The target was a response regulator from an unclassified Pelagicoccus, or possibly a single domain of that protein. The site lay mainly along a helix bearing both nonpolar and charged side chains, with some nearby loops. The binder was a nanobody of 116 residues, numbered here sequentially along the chain rather than by an antibody convention. Every structure and every statement about binding here came from computed predictions, with nothing measured.

The target's sequence: MERLNGNRDGEKDTMLEEKSKGRRVLLVEDDKNQRRMCSIAFKLKFPQHEMKAAGTAREALEIAREFRPNVILVDFGLPDMDGCELCGCLRGEAGLSDSIVISLSGRGEPADFRRSENAGFTRHMVKPPDLDLLESWFHD

The starting nanobody's sequence: EVQLVESGGGLVQAGGSLRLFCAASGFTISSDFMAWLRQAPGKRREWVALITTGGKTFYADSVKDRFTISRDNAKNTVSLQMNSLKPEDTAIYFCARIGRGPGTLWGQGTQVTVSS

Each mutant was built on the running best and compared with it. The first changed the binder's Pro102 to His, in CDR3, where the proline only grazed the target's Asp132. This was predicted to be helpful, and His102 was carried forward. The histidine made light contact with the target's Lys45 as well as Asp132. Such faint contacts explain little, though removing the proline's ring may have let the loop settle more comfortably.

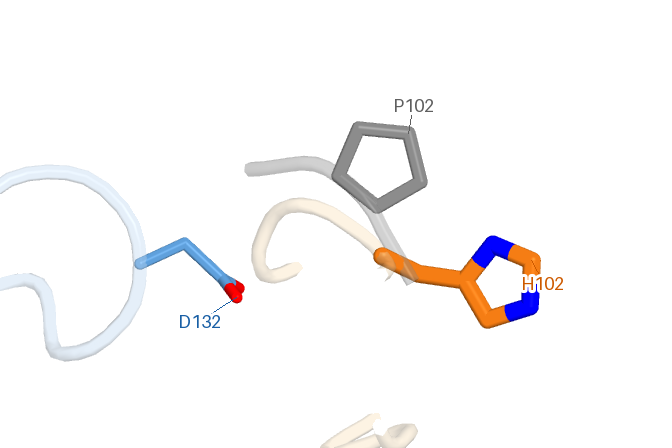
Pro102 to His beside the target's Asp132, with the old side chain in gray, the new one in orange and target residues in blue. These views use one predicted model apiece and draw its polar contacts as dashes; the description keeps to bonds found in a majority of the models.

Next came Ile98 to Asp, also in CDR3. The isoleucine had rested against the target's Lys45. The mutation was predicted to be harmful. Asp98 formed a salt bridge with Lys45 and a hydrogen bond to the backbone of the target's Leu131, but it also sat near the target's Asp130 and Asp132, and the binder's Gly103 lost its backbone hydrogen bond to Asp132. Repulsion and the loss of a nonpolar side chain probably outweighed the new bonds.

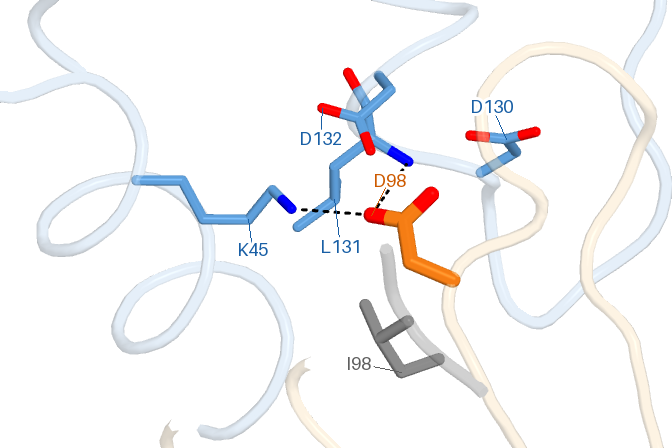
Ile98 to Asp, with the old binder laid onto the new pose, among the target's Lys45, Asp130, Leu131 and Asp132.

The following mutant combined Phe33 to Tyr in CDR1 with Gly99 to Ala in CDR3. The phenylalanine had leaned on the target's Leu44, and the glycine had made a backbone hydrogen bond to the target's Lys45. Together the mutations were predicted to be helpful, and both entered the running best. Tyr33 reached the target's Ile40 as well as Leu44, while Ala99 gave up the hydrogen bond and brushed Leu44 and Lys45. The binder's Trp47, Leu50 and Phe58 gained contacts along the helix, although Tyr59 and Asp61 lost backbone hydrogen bonds. Broader packing may have been the benefit, but this mutant could not apportion the credit.

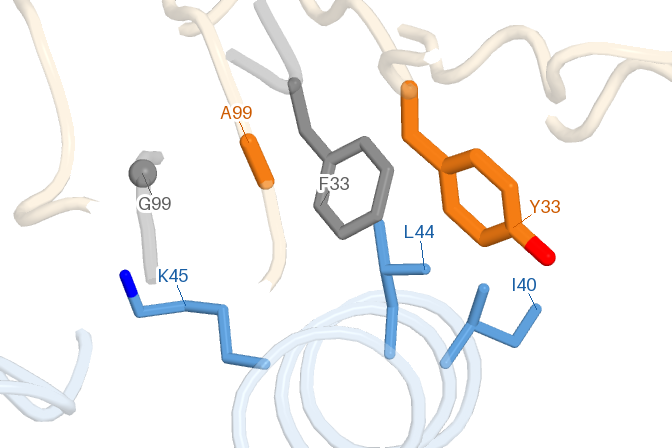
Phe33 to Tyr and Gly99 to Ala, with the target's Ile40, Leu44 and Lys45.

In CDR2, the binder's Phe58 lay across the target's Arg36, Met37 and Ile40. Changing Phe58 to Gly was predicted to be very harmful. Only faint contact with Arg36 and Met37 survived, presumably because glycine has no side chain to cover the surface that the ring had buried.

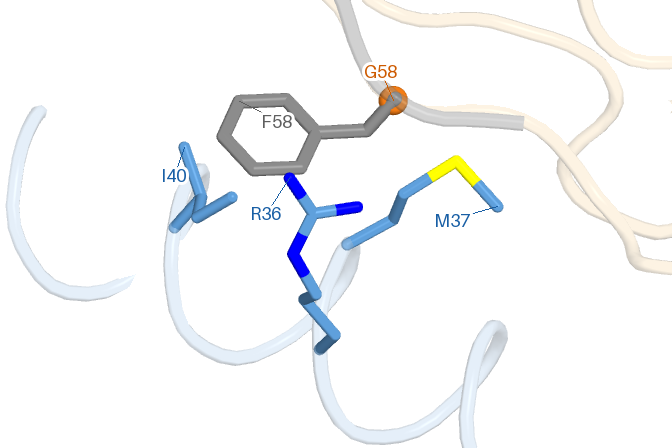
Phe58 to Gly, facing the target's Arg36, Met37 and Ile40.

Back in CDR3, Thr104 to Ser altered a residue that hydrogen-bonded to the target's Asp132 through both backbone and side chain. The prediction was for a strongly harmful effect. Serine preserved those bonds, so the contacts did not explain the result. Threonine's extra methyl group may have helped hold the local shape.

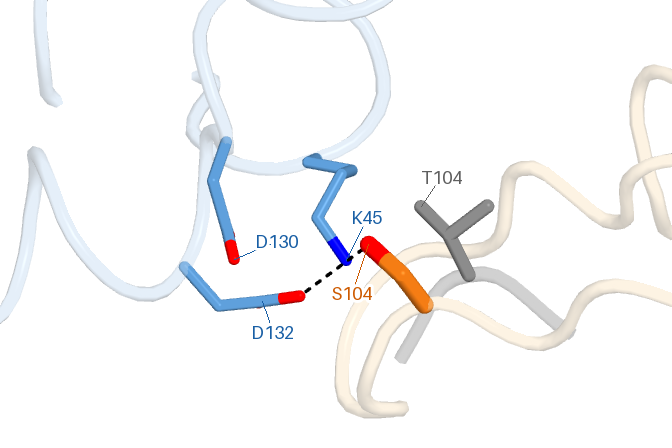
Thr104 to Ser, near the target's Lys45, Asp130 and Asp132.

Phe58 to His then revisited the ring that covered the target's Arg36, Met37 and Ile40. This mutation was predicted to be harmless, with no real gain either, so phenylalanine stayed. Histidine touched the same residues, although the binder's Ile98 slipped off the target's Leu44. Set beside the glycine mutant, this suggested that a flat ring mattered here and that some polarity was acceptable.

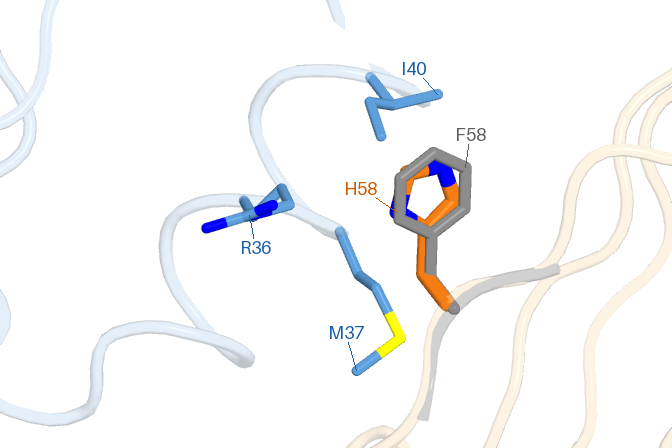
Phe58 to His, against the target's Arg36, Met37 and Ile40.

Thr104 to Gln put a longer polar side chain in place of the threonine bonded to the target's Asp132. It was predicted to be highly harmful. Only the backbone hydrogen bond remained, and farther off the binder's Trp47 lost the target's Cys38, while Leu50 and Phe58 lost Met37. A poor fit at this position may have loosened the packing along the helix.

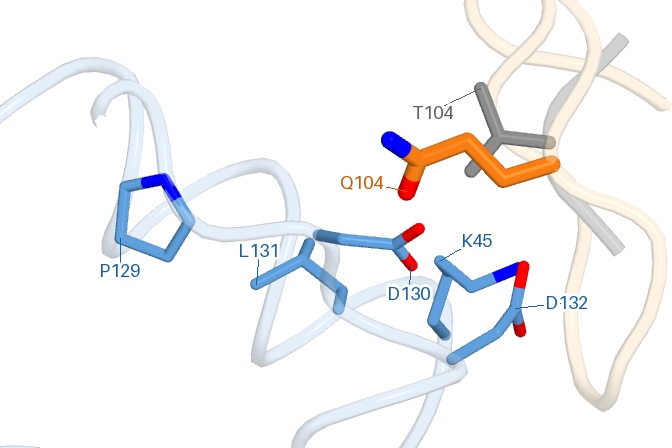
Thr104 to Gln, with the target's Lys45 and the stretch from Pro129 to Asp132.

The next mutation was Leu50 to Ala in CDR2, where leucine nestled against the target's Met37 and Ile40. The shorter side chain was predicted to be very harmful. Alanine scarcely reached Met37 and missed Ile40. The binder's Tyr33 picked up the target's Ala41, but Arg44, Trp47 and Ile98 all lost contacts. Leucine's bulk probably filled a space around which its neighbors were arranged.

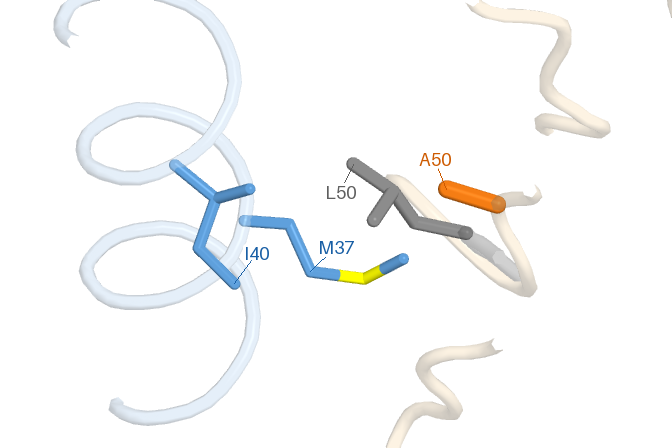
Leu50 to Ala, opposite the target's Met37 and Ile40.

Gly103 to Ser added a side chain to a CDR3 residue that by then only skimmed the target's Lys45 and Asp132. This was predicted to be helpful, and the mutant became the running best. Serine touched the same residues just as lightly, so the contacts offered no explanation. One possibility is that it made the loop less flexible.

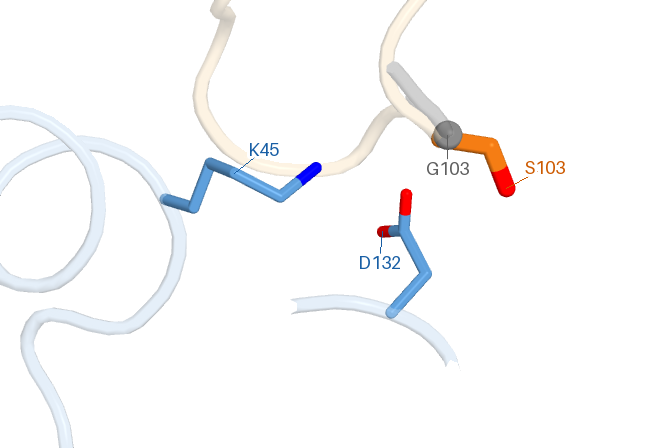
Gly103 to Ser, near the target's Lys45 and Asp132.

The binder's Ile98 now sat against the target's Ala41, Leu44 and Lys45. For Ile98 to Thr, the predicted effect was severely harmful. Threonine kept only a trace of contact with Lys45, and the binder's Tyr33 and Leu50 lost their hold on Ile40, with Leu50 also leaving Met37. In the framework, the binder's Arg44 gained a salt bridge to the target's Glu29, while Glu46 came near the like-charged Asp31. As with aspartate, a smaller, more polar residue seemed a poor substitute on this nonpolar patch.

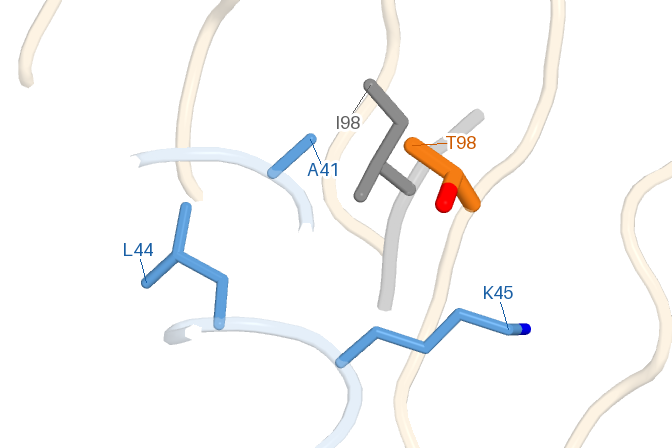
Ile98 to Thr, with the target's Ala41, Leu44 and Lys45.

Arg100 to Thr changed a CDR3 residue that lay against the target's Pro47. It was predicted to be harmless but no improvement, and arginine was retained. Threonine still met Pro47 and added a hydrogen bond to the backbone of the target's Leu44. Neither arginine's charge nor its length appeared essential.

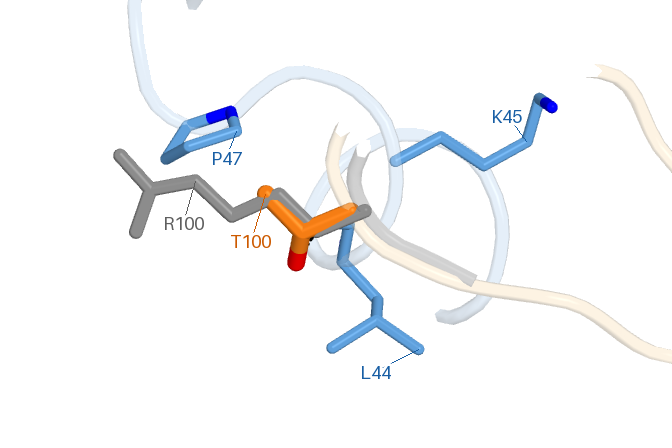
Arg100 to Thr, beside the target's Leu44, Lys45 and Pro47.

Another mutant paired Ala99 to Leu with Gly101 to Ser. Both original residues had glanced off the target's Lys45, and the alanine off Leu44 too. The pair was predicted to be very harmful. The new side chains made only slight contact with Lys45, and the binder's Leu50 lost the target's Met37, even as the binder's Arg44 formed salt bridges to Glu29 and Asp31. The loop may have lacked room for added bulk, but either mutation could have been responsible.

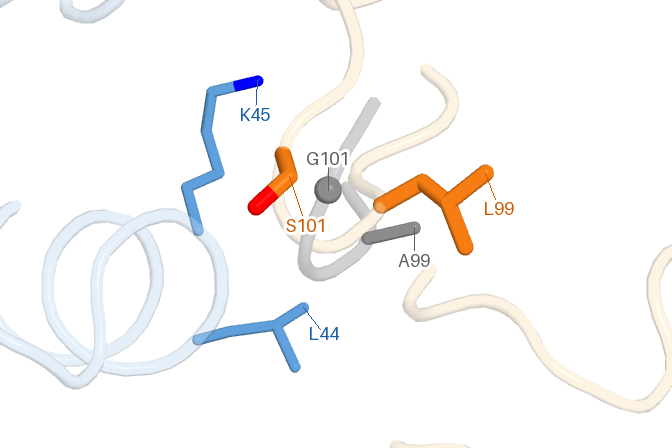
Ala99 to Leu and Gly101 to Ser, near the target's Leu44 and Lys45.

Arg100 to Gly removed the side chain that rested on the target's Pro47. A strongly harmful effect was predicted. Glycine lost Pro47 and merely grazed Lys45, and the binder shifted on the target. Since threonine had been tolerated, the position probably needed some side chain to meet the proline or steady the loop.

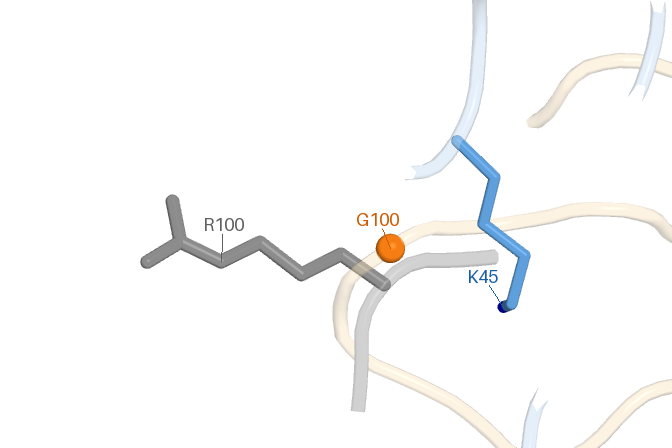
Arg100 to Gly, with the old binder laid onto the new pose, near the target's Lys45.

With Thr104 to Ala, the threonine hydrogen-bonded to the target's Asp132 gave way to a small nonpolar residue. This was predicted to be harmful, though less so than the earlier substitutions there. Alanine kept just the backbone bond. Because serine had kept the side-chain bond and still suffered a larger setback, that bond alone could not account for the pattern, and threonine's branched shape probably mattered.

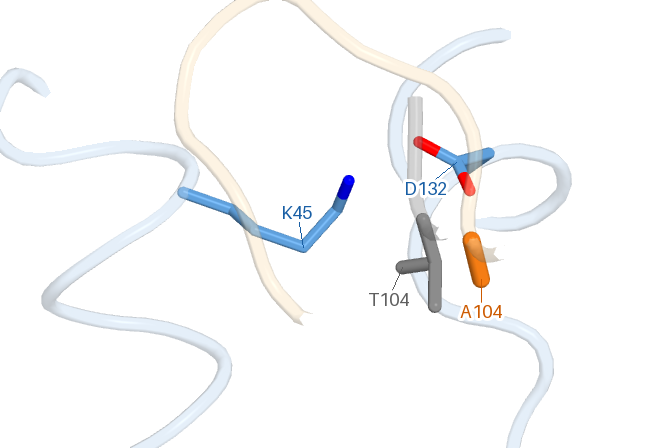
Thr104 to Ala, with the target's Lys45 and Asp132.

Ser103 to Asp placed an acid where serine had lightly touched the target's Lys45 and Asp132. The mutation was predicted to be harmless, without being helpful, and serine remained. Aspartate pressed more closely against Asp132 despite their like charges. The closer contact and the repulsion may have roughly cancelled.

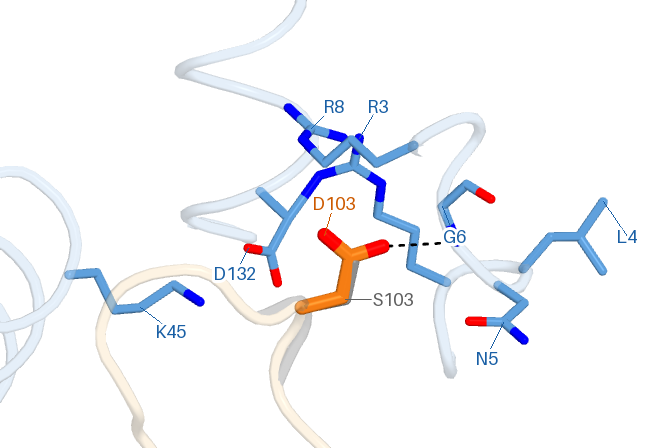
Ser103 to Asp, with the old binder laid onto the new pose, near the target's Lys45, Asp132 and N-terminal residues including Arg3 and Arg8.

Ile98 to Val was then combined with Arg100 to Met. The isoleucine had covered the target's Ala41, Leu44 and Lys45, and the arginine had met Pro47. The combination was predicted to be highly harmful. Valine kept the same partners, methionine touched Lys45 as well as Pro47, and the binder's Arg44 again bridged to the target's Glu29 and Asp31. These contacts did not explain the setback, and neither mutation could be singled out.

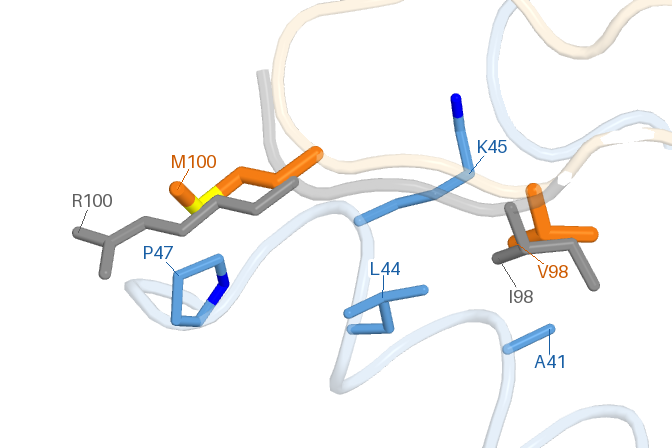
Ile98 to Val and Arg100 to Met, with the target's Ala41, Leu44, Lys45 and Pro47.

Ala99 to Gly restored the starting residue where alanine had brushed the target's Leu44 and Lys45. The reversal was predicted to be very harmful. Glycine regained its backbone hydrogen bond to Lys45, and the binder's Arg44 paired with the target's Glu29, but evidently neither compensated. This isolated a contribution from Ala99, at least in this background, perhaps because alanine restrained the loop while taking little space.

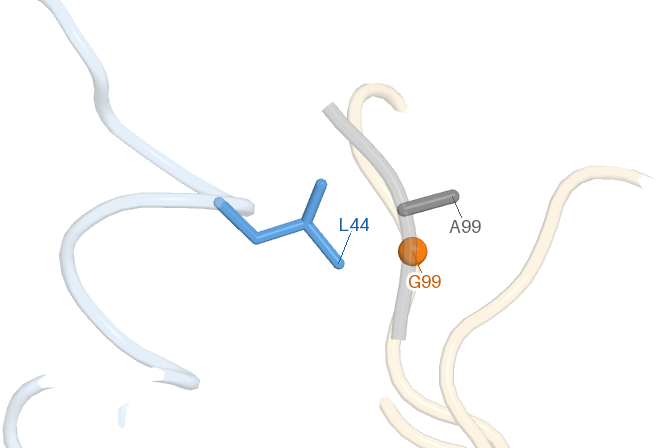
Ala99 to Gly, beside the target's Leu44.

The best design overall carried Phe33 to Tyr, Gly99 to Ala, Pro102 to His and Gly103 to Ser. It was predicted to be far better than the start, with a confidently modelled interface.

Its sequence: EVQLVESGGGLVQAGGSLRLFCAASGFTISSDYMAWLRQAPGKRREWVALITTGGKTFYADSVKDRFTISRDNAKNTVSLQMNSLKPEDTAIYFCARIARGHSTLWGQGTQVTVSS

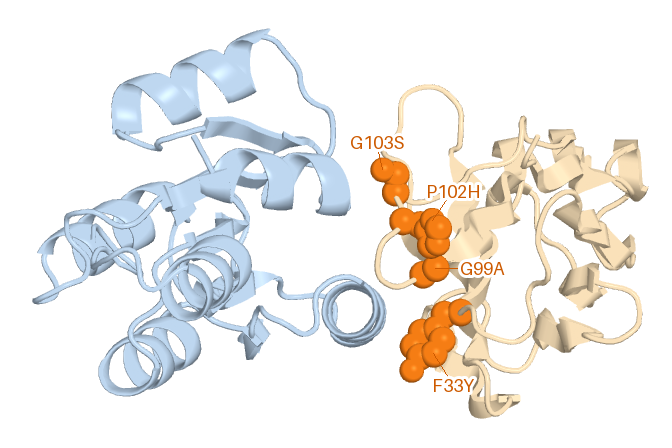
The whole final complex, with the target in pale blue, the binder in pale orange and the side chains that differ from the start as orange spheres.

Taken together, the predictions favored a binder that covered the target's helix around Met37, Ile40, Ala41 and Leu44 with substantial, mostly nonpolar side chains. On the binder, that meant leucine at 50, isoleucine at 98 and a ring at 58, either phenylalanine or histidine. Tyr33 and the framework's Trp47 completed that surface, although tyrosine was never tested alone and tryptophan was never varied.

In the binder's CDR3, the predictions favored alanine at 99, a side chain such as arginine or threonine at 100 to meet the target's Pro47, and threonine in particular at 104, facing the target's Asp132. Histidine was preferred to proline at 102, and in the final model it made a backbone hydrogen bond to the target's Lys45. Serine or aspartate suited 103.

The changes to avoid were stripping bulk from 50 or 58, making 98 polar or acidic, putting glycine at 99 or 100, and replacing Thr104. Extra salt bridges were a poor guide, since they appeared repeatedly in mutants predicted to be worse. What the models favored was close packing along the helix, with a CDR3 shaped to sit beside it.